The target was a thiamine-binding protein domain-containing protein, possibly a single domain of it.

Target sequence: MNVVNISLQVLPVVEEEMIYPVVDKVIEYIKSTGVKYFVSPMETTMEGDIDILLDIVKKAQDICVKEGAKRVISIVKIDYKPDGVTIDEKMNKYISQ

Starting nanobody (VHH), numbered sequentially like the target: QVQLVETGGGLVQPGGSLRLSCAASGFDFEFYPIGWARQVPGKGLEWVSYIRMFGKTNYQDSVKGRFTISRDNAKSTVYLQMNSLKPEDTAVYYCATFNAVSPSDPRPGSWGQGTQVTVSS

Structure prediction before any mutation:
């Protein structure tokens, strides 16, 4: 089983004071899907099957529109290796210390 | 509160057909993979089929070609058309949301109460 990491940053076009509330709704959605994730200041990294994660990315944009955005710019990074990648192998040496 | 209500179970002869329906409420149905798992007597729970948010379907090998899953987001309903039924399909069938972990090892999240399907002469 080869998992990928996908990071997502949504940039909803809303009033300044609505940016964090809309982003919070996207993070809430990601949590509710059950994927492994890590929230960073600039993005949320997800871990899993690439097709499933890309479905989540597409629905996250719908969340922004549902919450009032008339336009969304999404920045997506995909970290792929044939043998798979994990968040833990990147982050464990930094988090628990 | 999340509710999943299954209907359409019953007794059917081998080779027959049934159509299961699941009405969902209490959550944003279109945002989640949804489908069916079954509890076969004497065995654990096994996933049967699920359909993802944009319509891609997955089937357990034992049901491929015989079962067809579909969803109607406007009605918050998922369907399982079961054809060419066999005695080994006898089980309680549960409608469930599925966690997006792996296409070959989906994990159920929320569950319904189940509907009995019995395939017997």
């Amino acid at each position: 089983m080869n998992v990928v990491n996908i990071s997502l940053q949504v940039l909803p076009v809303v009033e300044e004071e609505m940016i964090y509330p809309v982003v919070d709704k996207v993070i809430e959605y990601i949590k509710s899907t059950g994927v492994k994730y890590f929230v960073s200041p600039m993005e949320t990294t997800m871990e899993g099957d690439i097709d499933i994660l890309l479905d989540i990315v597409k629905k996250a944009q719908d969340i922004c529109v549902k919450e009032g955005a008339k336009r969304v710019i999404s920045i997506v990074k995909i970290d792929y290796k044939p043998d798979g990648v994990t968040i833990d192998e990147k982050m464990n040496k930094y988090i628990s210390q | 509160q999340v509710q999943l209500v299954e209907t359409g179970g019953g007794l059917v002869q081998p080779g027959g057909s049934l159509r299961l329906s699941c009405a969902a409420s209490g959550f944003d149905f279109e945002f989640y993979p949804i489908g069916w798992a079954r509890q076969v007597p004497g065995k654990g729970l096994e996933w049967v089929s699920y359909i993802r948010m944009f319509g891609k379907t997955n089937y357990q090998d034992s049901v491929k070609g015989r079962f067809t899953i579909s969803r109607d987001n406007a009605k918050s309903t998922v369907y399982l058309q079961m054809n060419s039924l066999k005695p080994e399909d006898t089980a309680v069938y549960y409608c469930a949301t599925f966690n997006a972990v792996s296409p070959s090892d989906p994990r159920p999240g929320s569950w319904g109460q189940g509907t009995q399907v019995t395939v017997s002469s």

Nothing was measured in a lab: the structures are computed, and each effect was judged by how a structure prediction model rated the interface.

## Candidate 1: E30->Y and M53->W

The binder's E30, in CDR1, made a salt bridge and a backbone hydrogen bond with target K59. M53, in CDR2, lay against target D55, I56 and K59. The candidate scored far below its parent, the starting design, and was dropped. The model could not place it reliably. Losing the charge pair or crowding the helix with tryptophan could each have been responsible.

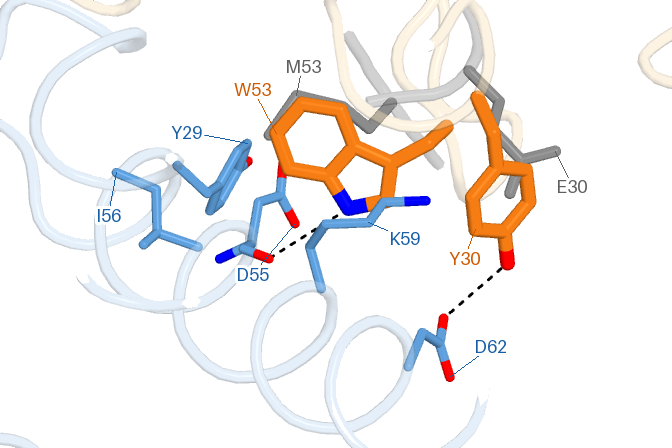
E30->Y and M53->W near target Y29, D55, I56 and K59, with old side chains gray, new ones orange and target residues blue. Only one of the repeated predictions is pictured each time, with dashes for its possible hydrogen bonds; the text goes by what most predictions agree on, which may be fewer bonds.

## Candidate 2: R52->P

R52, in CDR2, rested on target D51 and I52 and formed a salt bridge with D55. With proline there, the design came out far behind in the prediction and had no dependable pose. Proline removes the charge, shortens the side chain and restricts the backbone, so the loop's shape may have suffered along with its contacts.

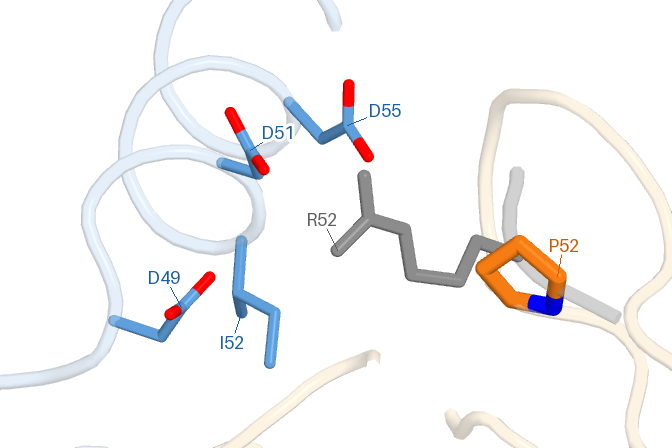
R52->P beside target D51, I52 and D55.

## Candidate 3: F54->R

The ring of F54, in CDR2, covered target D55, K58 and K59. Arginine scored far below the parent, leaving the binding mode uncertain. Although it could in principle pair with D55, it probably brought unwelcome positive charge near the two lysines, whose hydrocarbon stems suit a flat ring.

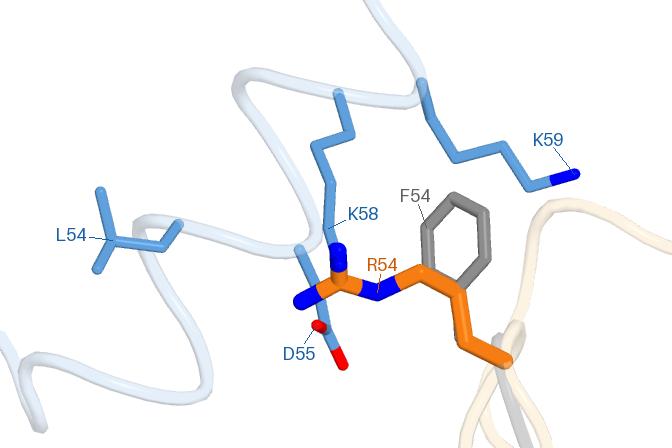
F54->R near target D55, K58 and K59, with the variant overlaid on the parent's pose.

## Candidate 4: F54->Q

This edit put a neutral amide in place of the same ring on target D55, K58 and K59. The prediction left the candidate far behind, again without a trustworthy pose. Since glutamine adds no charge, repulsion was unlikely to be the whole explanation at this position. The ring's packing surface appeared to matter.

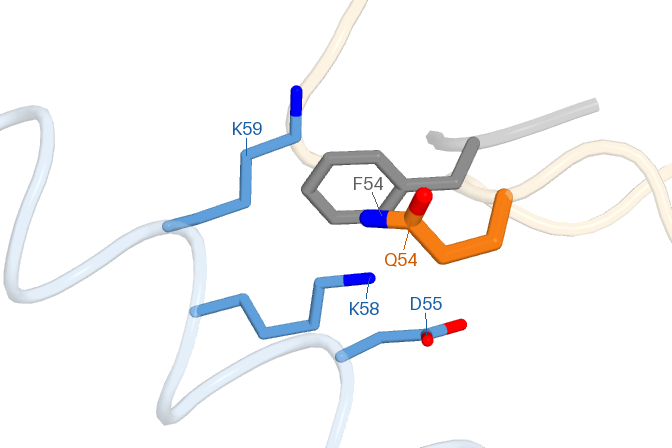
F54->Q beside target D55, K58 and K59.

## Candidate 5: F31->D

F31, in CDR1, packed against target Y29, K59, D62 and I63, and its backbone hydrogen-bonded to Y29. The aspartate version scored above the parent and replaced it.

D31 kept the hydrogen bond and the packing on Y29 and K59, and added salt bridges to K59 and K66. The binder's E30 switched its own salt bridge from K59 to K66. An acid between two lysines was apparently worth more than the ring's wider packing.

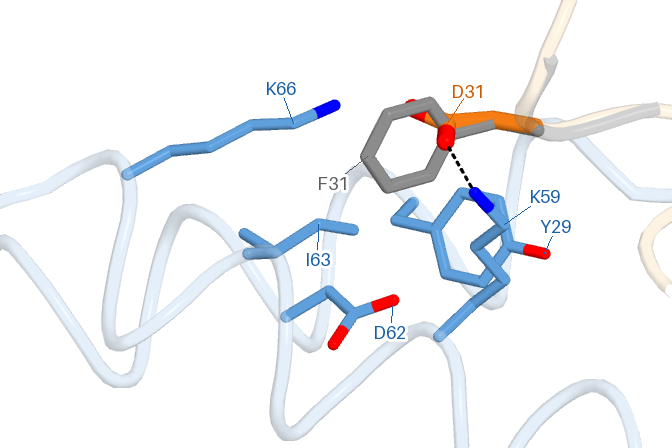
F31->D among target Y29, K59, D62, I63 and K66.

## Candidate 6: F54->I and K56->F

In CDR2, F54 lay on target D55, K58 and K59, while K56 formed a salt bridge with target D51. This pair came out far behind in the prediction, and no convincing complex emerged. Branched isoleucine may have been a poor substitute for a flat ring, but a charge pair was removed too, so the cost could not be divided.

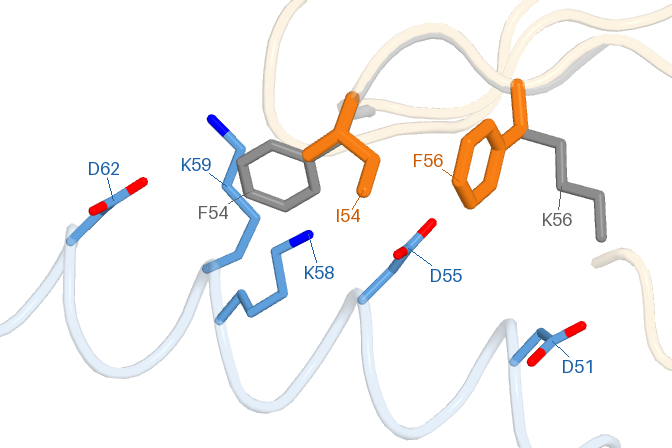
F54->I and K56->F near target D51, D55, K58 and K59, overlaid on the parent's pose.

## Candidate 7: E30->D, R52->L, F54->Y and N99->K

E30 had a backbone hydrogen bond to target K59 and a salt bridge to K66. R52 contacted target D51, I52 and D55, F54 covered D55, K58 and K59, and N99 in CDR3 grazed T33 and G34. Together the edits scored above the parent, and all four were carried forward.

Y54 preserved the ring's packing while adding a hydrogen bond to target D62 and a backbone one to D55. M53 also gained a backbone bond to D55. L52 still packed on target D51 and I52, and D30 kept its backbone bond, but both positions lost their salt bridges. K99 only brushed T33, and D31 lost its packing on Y29 and K59. The tyrosine hydroxyl was a plausible source of the gain, though no edit was isolated.

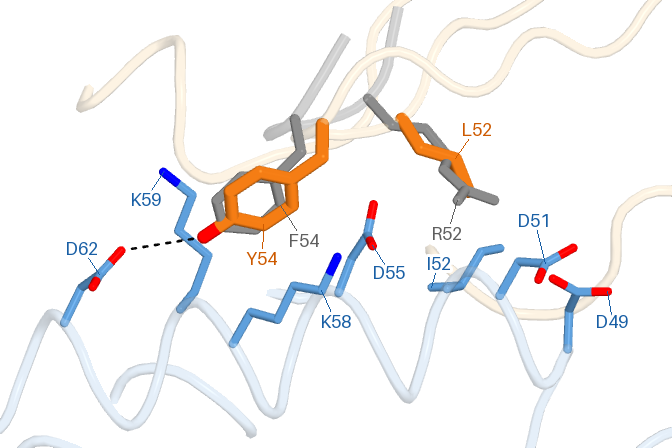
F54->Y and R52->L along target D51, I52, D55, K58, K59 and D62.

## Candidate 8: Y32->Q and Y54->W

Y32, in CDR1, packed on target Y29, S32 and T33 and hydrogen-bonded to S32. Y54 lay across target D55, K58 and K59 and bonded to D55 and D62. Replacing both tyrosines put the candidate far behind in the prediction, with its placement unresolved. Tryptophan is aromatic but larger and has no hydroxyl, so it may have fitted poorly; glutamine's share was unknown.

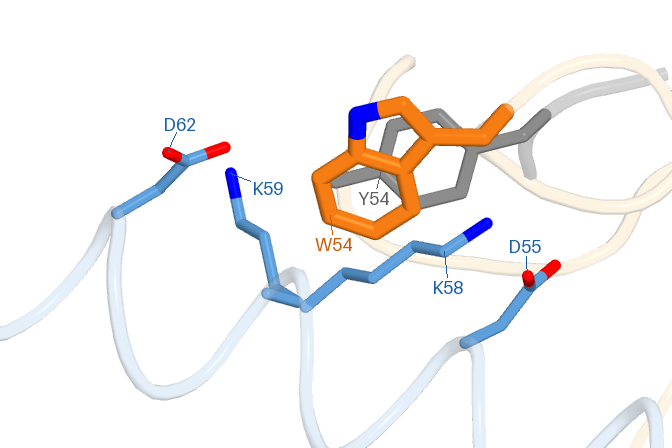
Y54->W beside target D55, K58, K59 and D62.

## Candidate 9: Y32->F and L52->F

Y32 touched target Y29, S32 and T33, with a hydrogen bond to S32, and L52 sat on target D51 and I52. The double phenylalanine scored far below the parent.

F32 retained only packing on S32, whereas F52 kept leucine's partners. M53 lost its backbone bond to target D55, and the binder's A100 left target I52. The bulkier residue at binder position 52 may have displaced its neighbours, although either edit could have contributed.

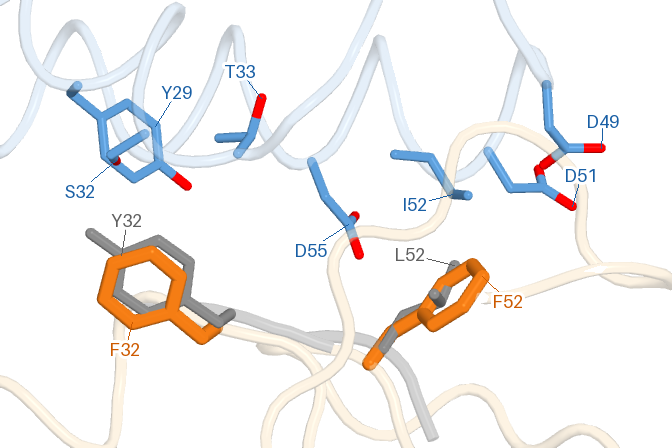
L52->F and Y32->F with target Y29, S32, T33, D51 and I52.

## Candidate 10: D30->P, Y50->F, F98->D and A100->V

D30 made a backbone hydrogen bond to target K59. A100, in CDR3, bonded backbone to backbone with target T33 and packed on I52. Y50 in CDR2 and F98 in CDR3 had no lasting target contact. The candidate came out behind in the prediction and was set aside.

P30 kept its bond, F50 reached target M1, and D98 skimmed S32, T33 and G34. V100, however, lost the T33 bond and hardly met I52, while the binder's P103 left target D49. A shifted CDR3 probably outweighed the new contacts.

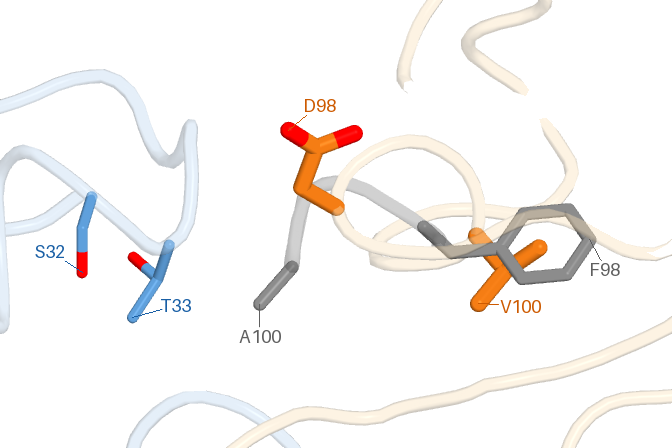
A100->V and F98->D near target S32 and T33, with the parent overlaid on the new pose.

## Candidate 11: Y32->N, L52->I, Y54->W and F98->L

Y32 lay on target Y29, S32 and T33, L52 on D51 and I52, and Y54 on the helix from D55 to D62. F98 had no stable partner on the target. These edits scored far below the parent and yielded no reliable pose. As in candidate 8, tryptophan at binder position 54 was a suspect, but the accompanying edits prevented a verdict.

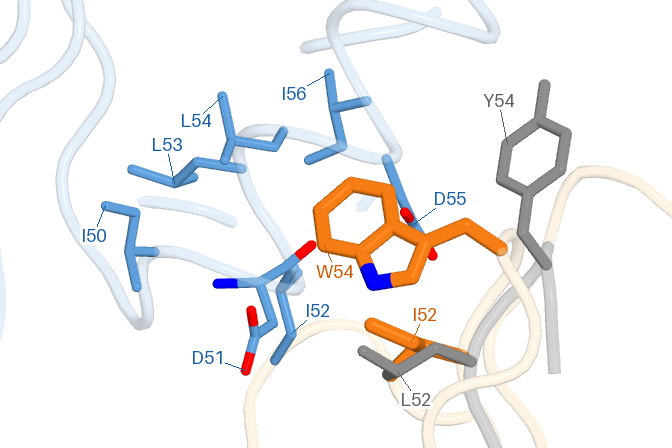
Y54->W and L52->I near target D51, I52, D55 and I56, overlaid on the parent's pose.

## Candidate 12: N58->Y and P108->L

Neither N58 in CDR2 nor P108 in CDR3 touched the target consistently. The candidate came out ahead in the prediction and became the parent.

Y58 made only glancing contact with target D49 and D51, L108 stayed clear, and M53 and Y54 lost their backbone bonds to target D55. These contacts did not explain the gain.

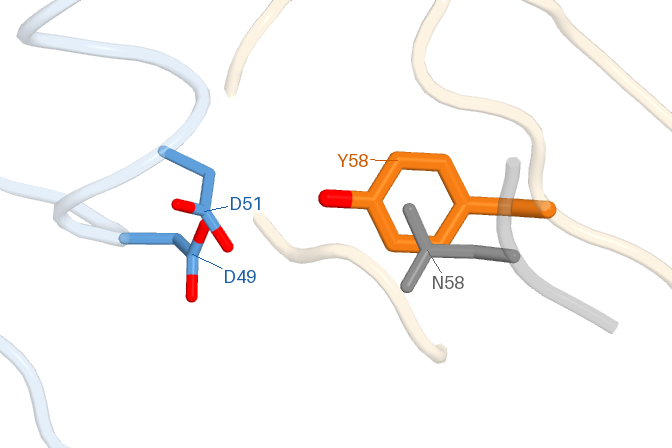
N58->Y near target D49 and D51.

## Candidate 13: Y32->H and A100->P

Y32 packed on target Y29, S32 and T33 and bonded to S32, while A100 held its backbone bond to T33 and touched target I52. The pair scored below the parent.

H32 just grazed S32. P100 still packed on I52 but lost the T33 bond, perhaps because proline has no amide hydrogen to donate. Valine had also lost it, suggesting that alanine's small size helped the backbones meet.

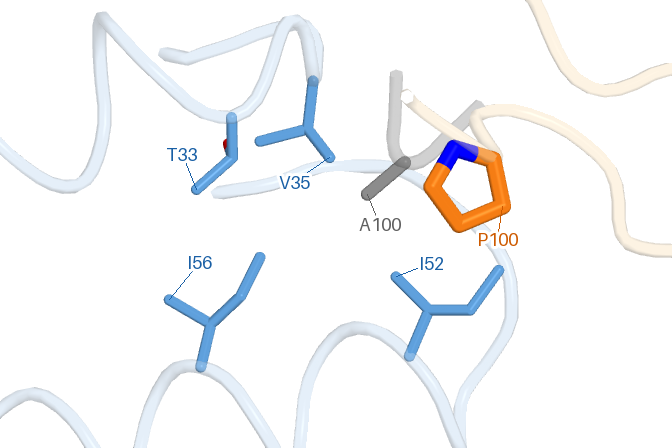
A100->P among target T33, V35, I52 and I56.

## Candidate 14: D31->N and L52->S

D31 packed on target Y29, bonded to it through the backbone and formed a salt bridge with K59. L52 covered target D51, I52 and D55. In the prediction, this candidate came out behind.

N31 kept the Y29 contacts but not the salt bridge, and the new serine traded leucine's packing for a hydrogen bond to target D55. M53 and Y54 regained backbone bonds to D55, and Y58 packed on target D49. Those additions evidently did not offset the lost charge and hydrophobic cover.

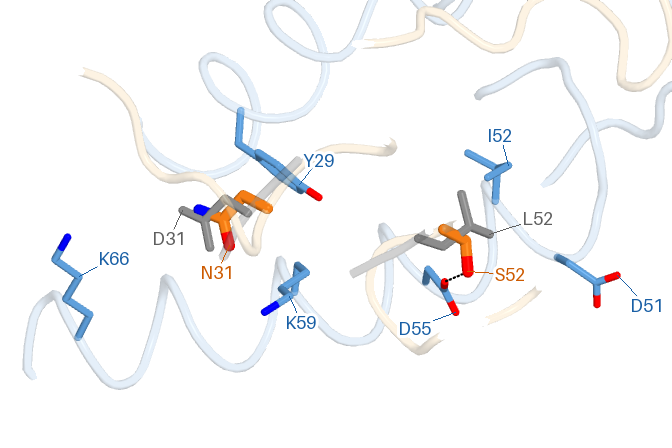
D31->N and L52->S with target Y29, D51, I52, D55 and K59.

## Candidate 15: S102->L and G109->D

S102 and G109, both in CDR3, lacked persistent target contacts. The candidate scored above the parent, and both edits were kept.

L102 packed on target V3, while D109 remained off the interface. The binder's V101 gained packing on target V35 and a backbone-to-backbone bond with D49, as A100 left target I52. Leucine may have drawn CDR3 onto the two target valines, though an indirect effect of D109 remained possible.

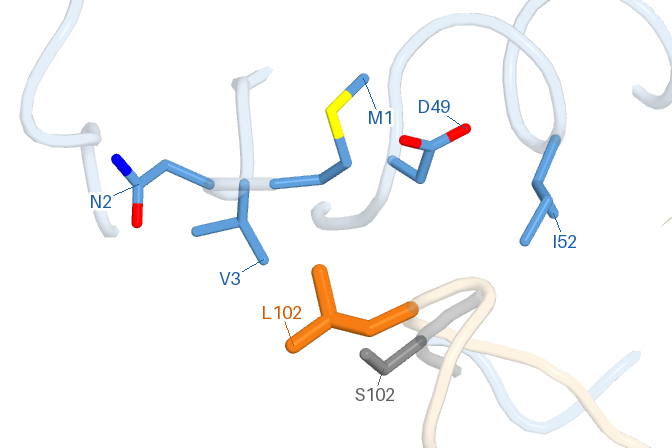
S102->L near target M1, V3, D49 and I52.

## Candidate 16: Y32->V

Y32 now packed on target Y29 and S32 and hydrogen-bonded to S32. Valine scored about level with the parent, which was retained.

V32 made no regular target contact, and M53 lost its packing on target I56. New hydrogen bonds, from Y54 to the backbone of target K58 and from K99 to that of S32, may have compensated. The tyrosine was thus dispensable in this parent, a caution against blaming it for the earlier combined losses.

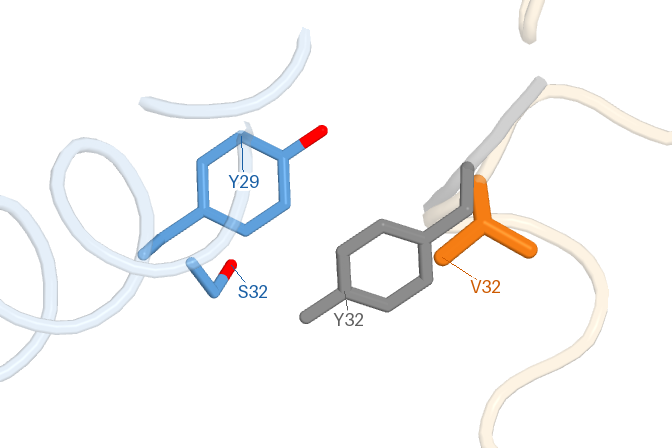
Y32->V beside target Y29 and S32.

## Candidate 17: D31->G and M53->D

D31 bridged target K59 and K66, packed on K59 and made a backbone bond to Y29. M53 rested on target D55 and I56. The prediction placed this candidate far behind, with no settled binding mode. Glycine removed the acid facing the lysines, and aspartate put a negative charge beside acidic D55 and hydrophobic I56. Either could have been costly.

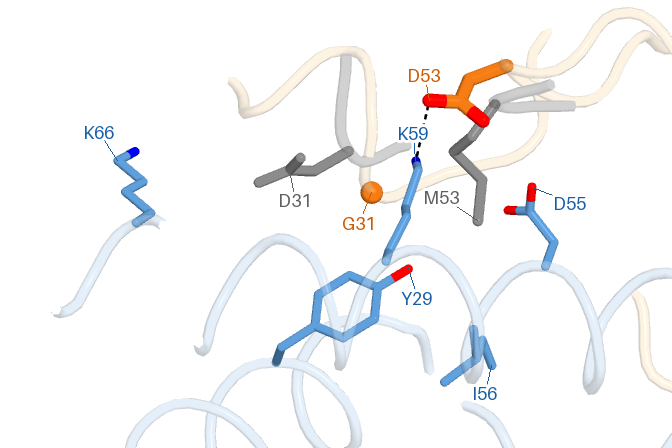
M53->D and D31->G near target Y29, D55, I56, K59 and K66.

## Candidate 18: Y32->F and M53->Y

Y32 contacted target Y29 and S32, and M53 packed on target D55 and I56. The candidate scored far below the parent.

F32 kept only its packing on S32. Y53 gained a hydrogen bond to target D62 and a backbone bond to D55, but lost methionine's packing. Y54 added hydrogen bonds yet no longer packed on D55, and D31 gained packing on Y29 but lost that on K59 and its K66 salt bridge. The larger ring may have disturbed both loops, although F32 had appeared in another large drop.

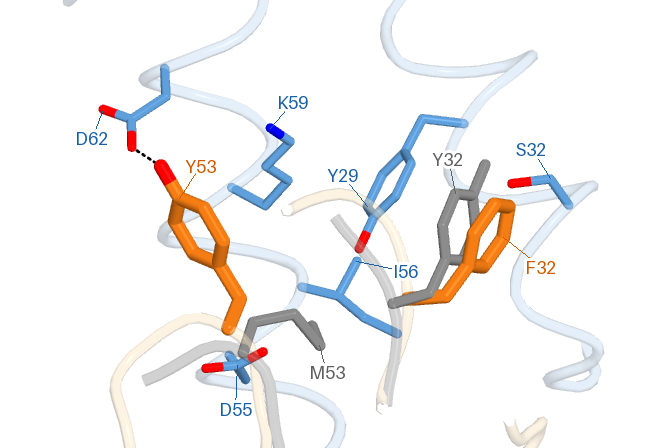
M53->Y and Y32->F with target Y29, S32, D55, I56 and D62.

## What the predictions favored

Candidate 15 was the best design, scoring far above the start with a confidently predicted interface. It carried E30->D, F31->D, R52->L, F54->Y, N58->Y, N99->K, S102->L, P108->L and G109->D.

Final sequence: QVQLVETGGGLVQPGGSLRLSCAASGFDFDDYPIGWARQVPGKGLEWVSYILMYGKTYYQDSVKGRFTISRDNAKSTVYLQMNSLKPEDTAVYYCATFKAVLPSDPRLDSWGQGTQVTVSS

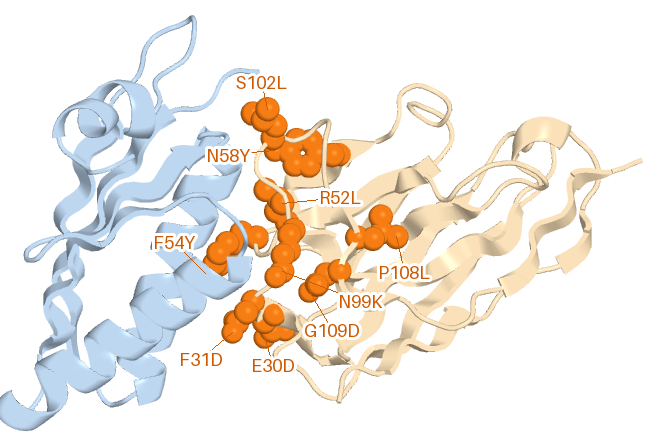
The final complex, with the target pale blue, the binder pale orange and side chains that differ from the start as orange spheres.

The target's helical face from D51 to K66 carried most of the modelled interface. There the predictions favored an acid at binder position 31, between target K59 and K66, the only gain traced to a single edit. At binder position 54 they favored phenylalanine or tyrosine across target D55, K58 and K59, with tyrosine also reaching D62. The best design had medium-sized hydrophobic side chains at binder positions 52 and 53, covering target I52 and I56, and K56 paired with target D51. In CDR3, hydrophobic V101 and L102 met target V35 and V3, and P103 rested on D49. Binder position 32 accepted valine as well as tyrosine.

The clearest edits to avoid were proline at binder position 52 and arginine or glutamine at 54. Candidates that replaced M53, neutralized D31, enlarged A100, or carried F32 or W54 also fell behind, though always with other edits present. Extra hydrogen bonds did not rescue candidates that gave up packing and salt bridges to the lysines.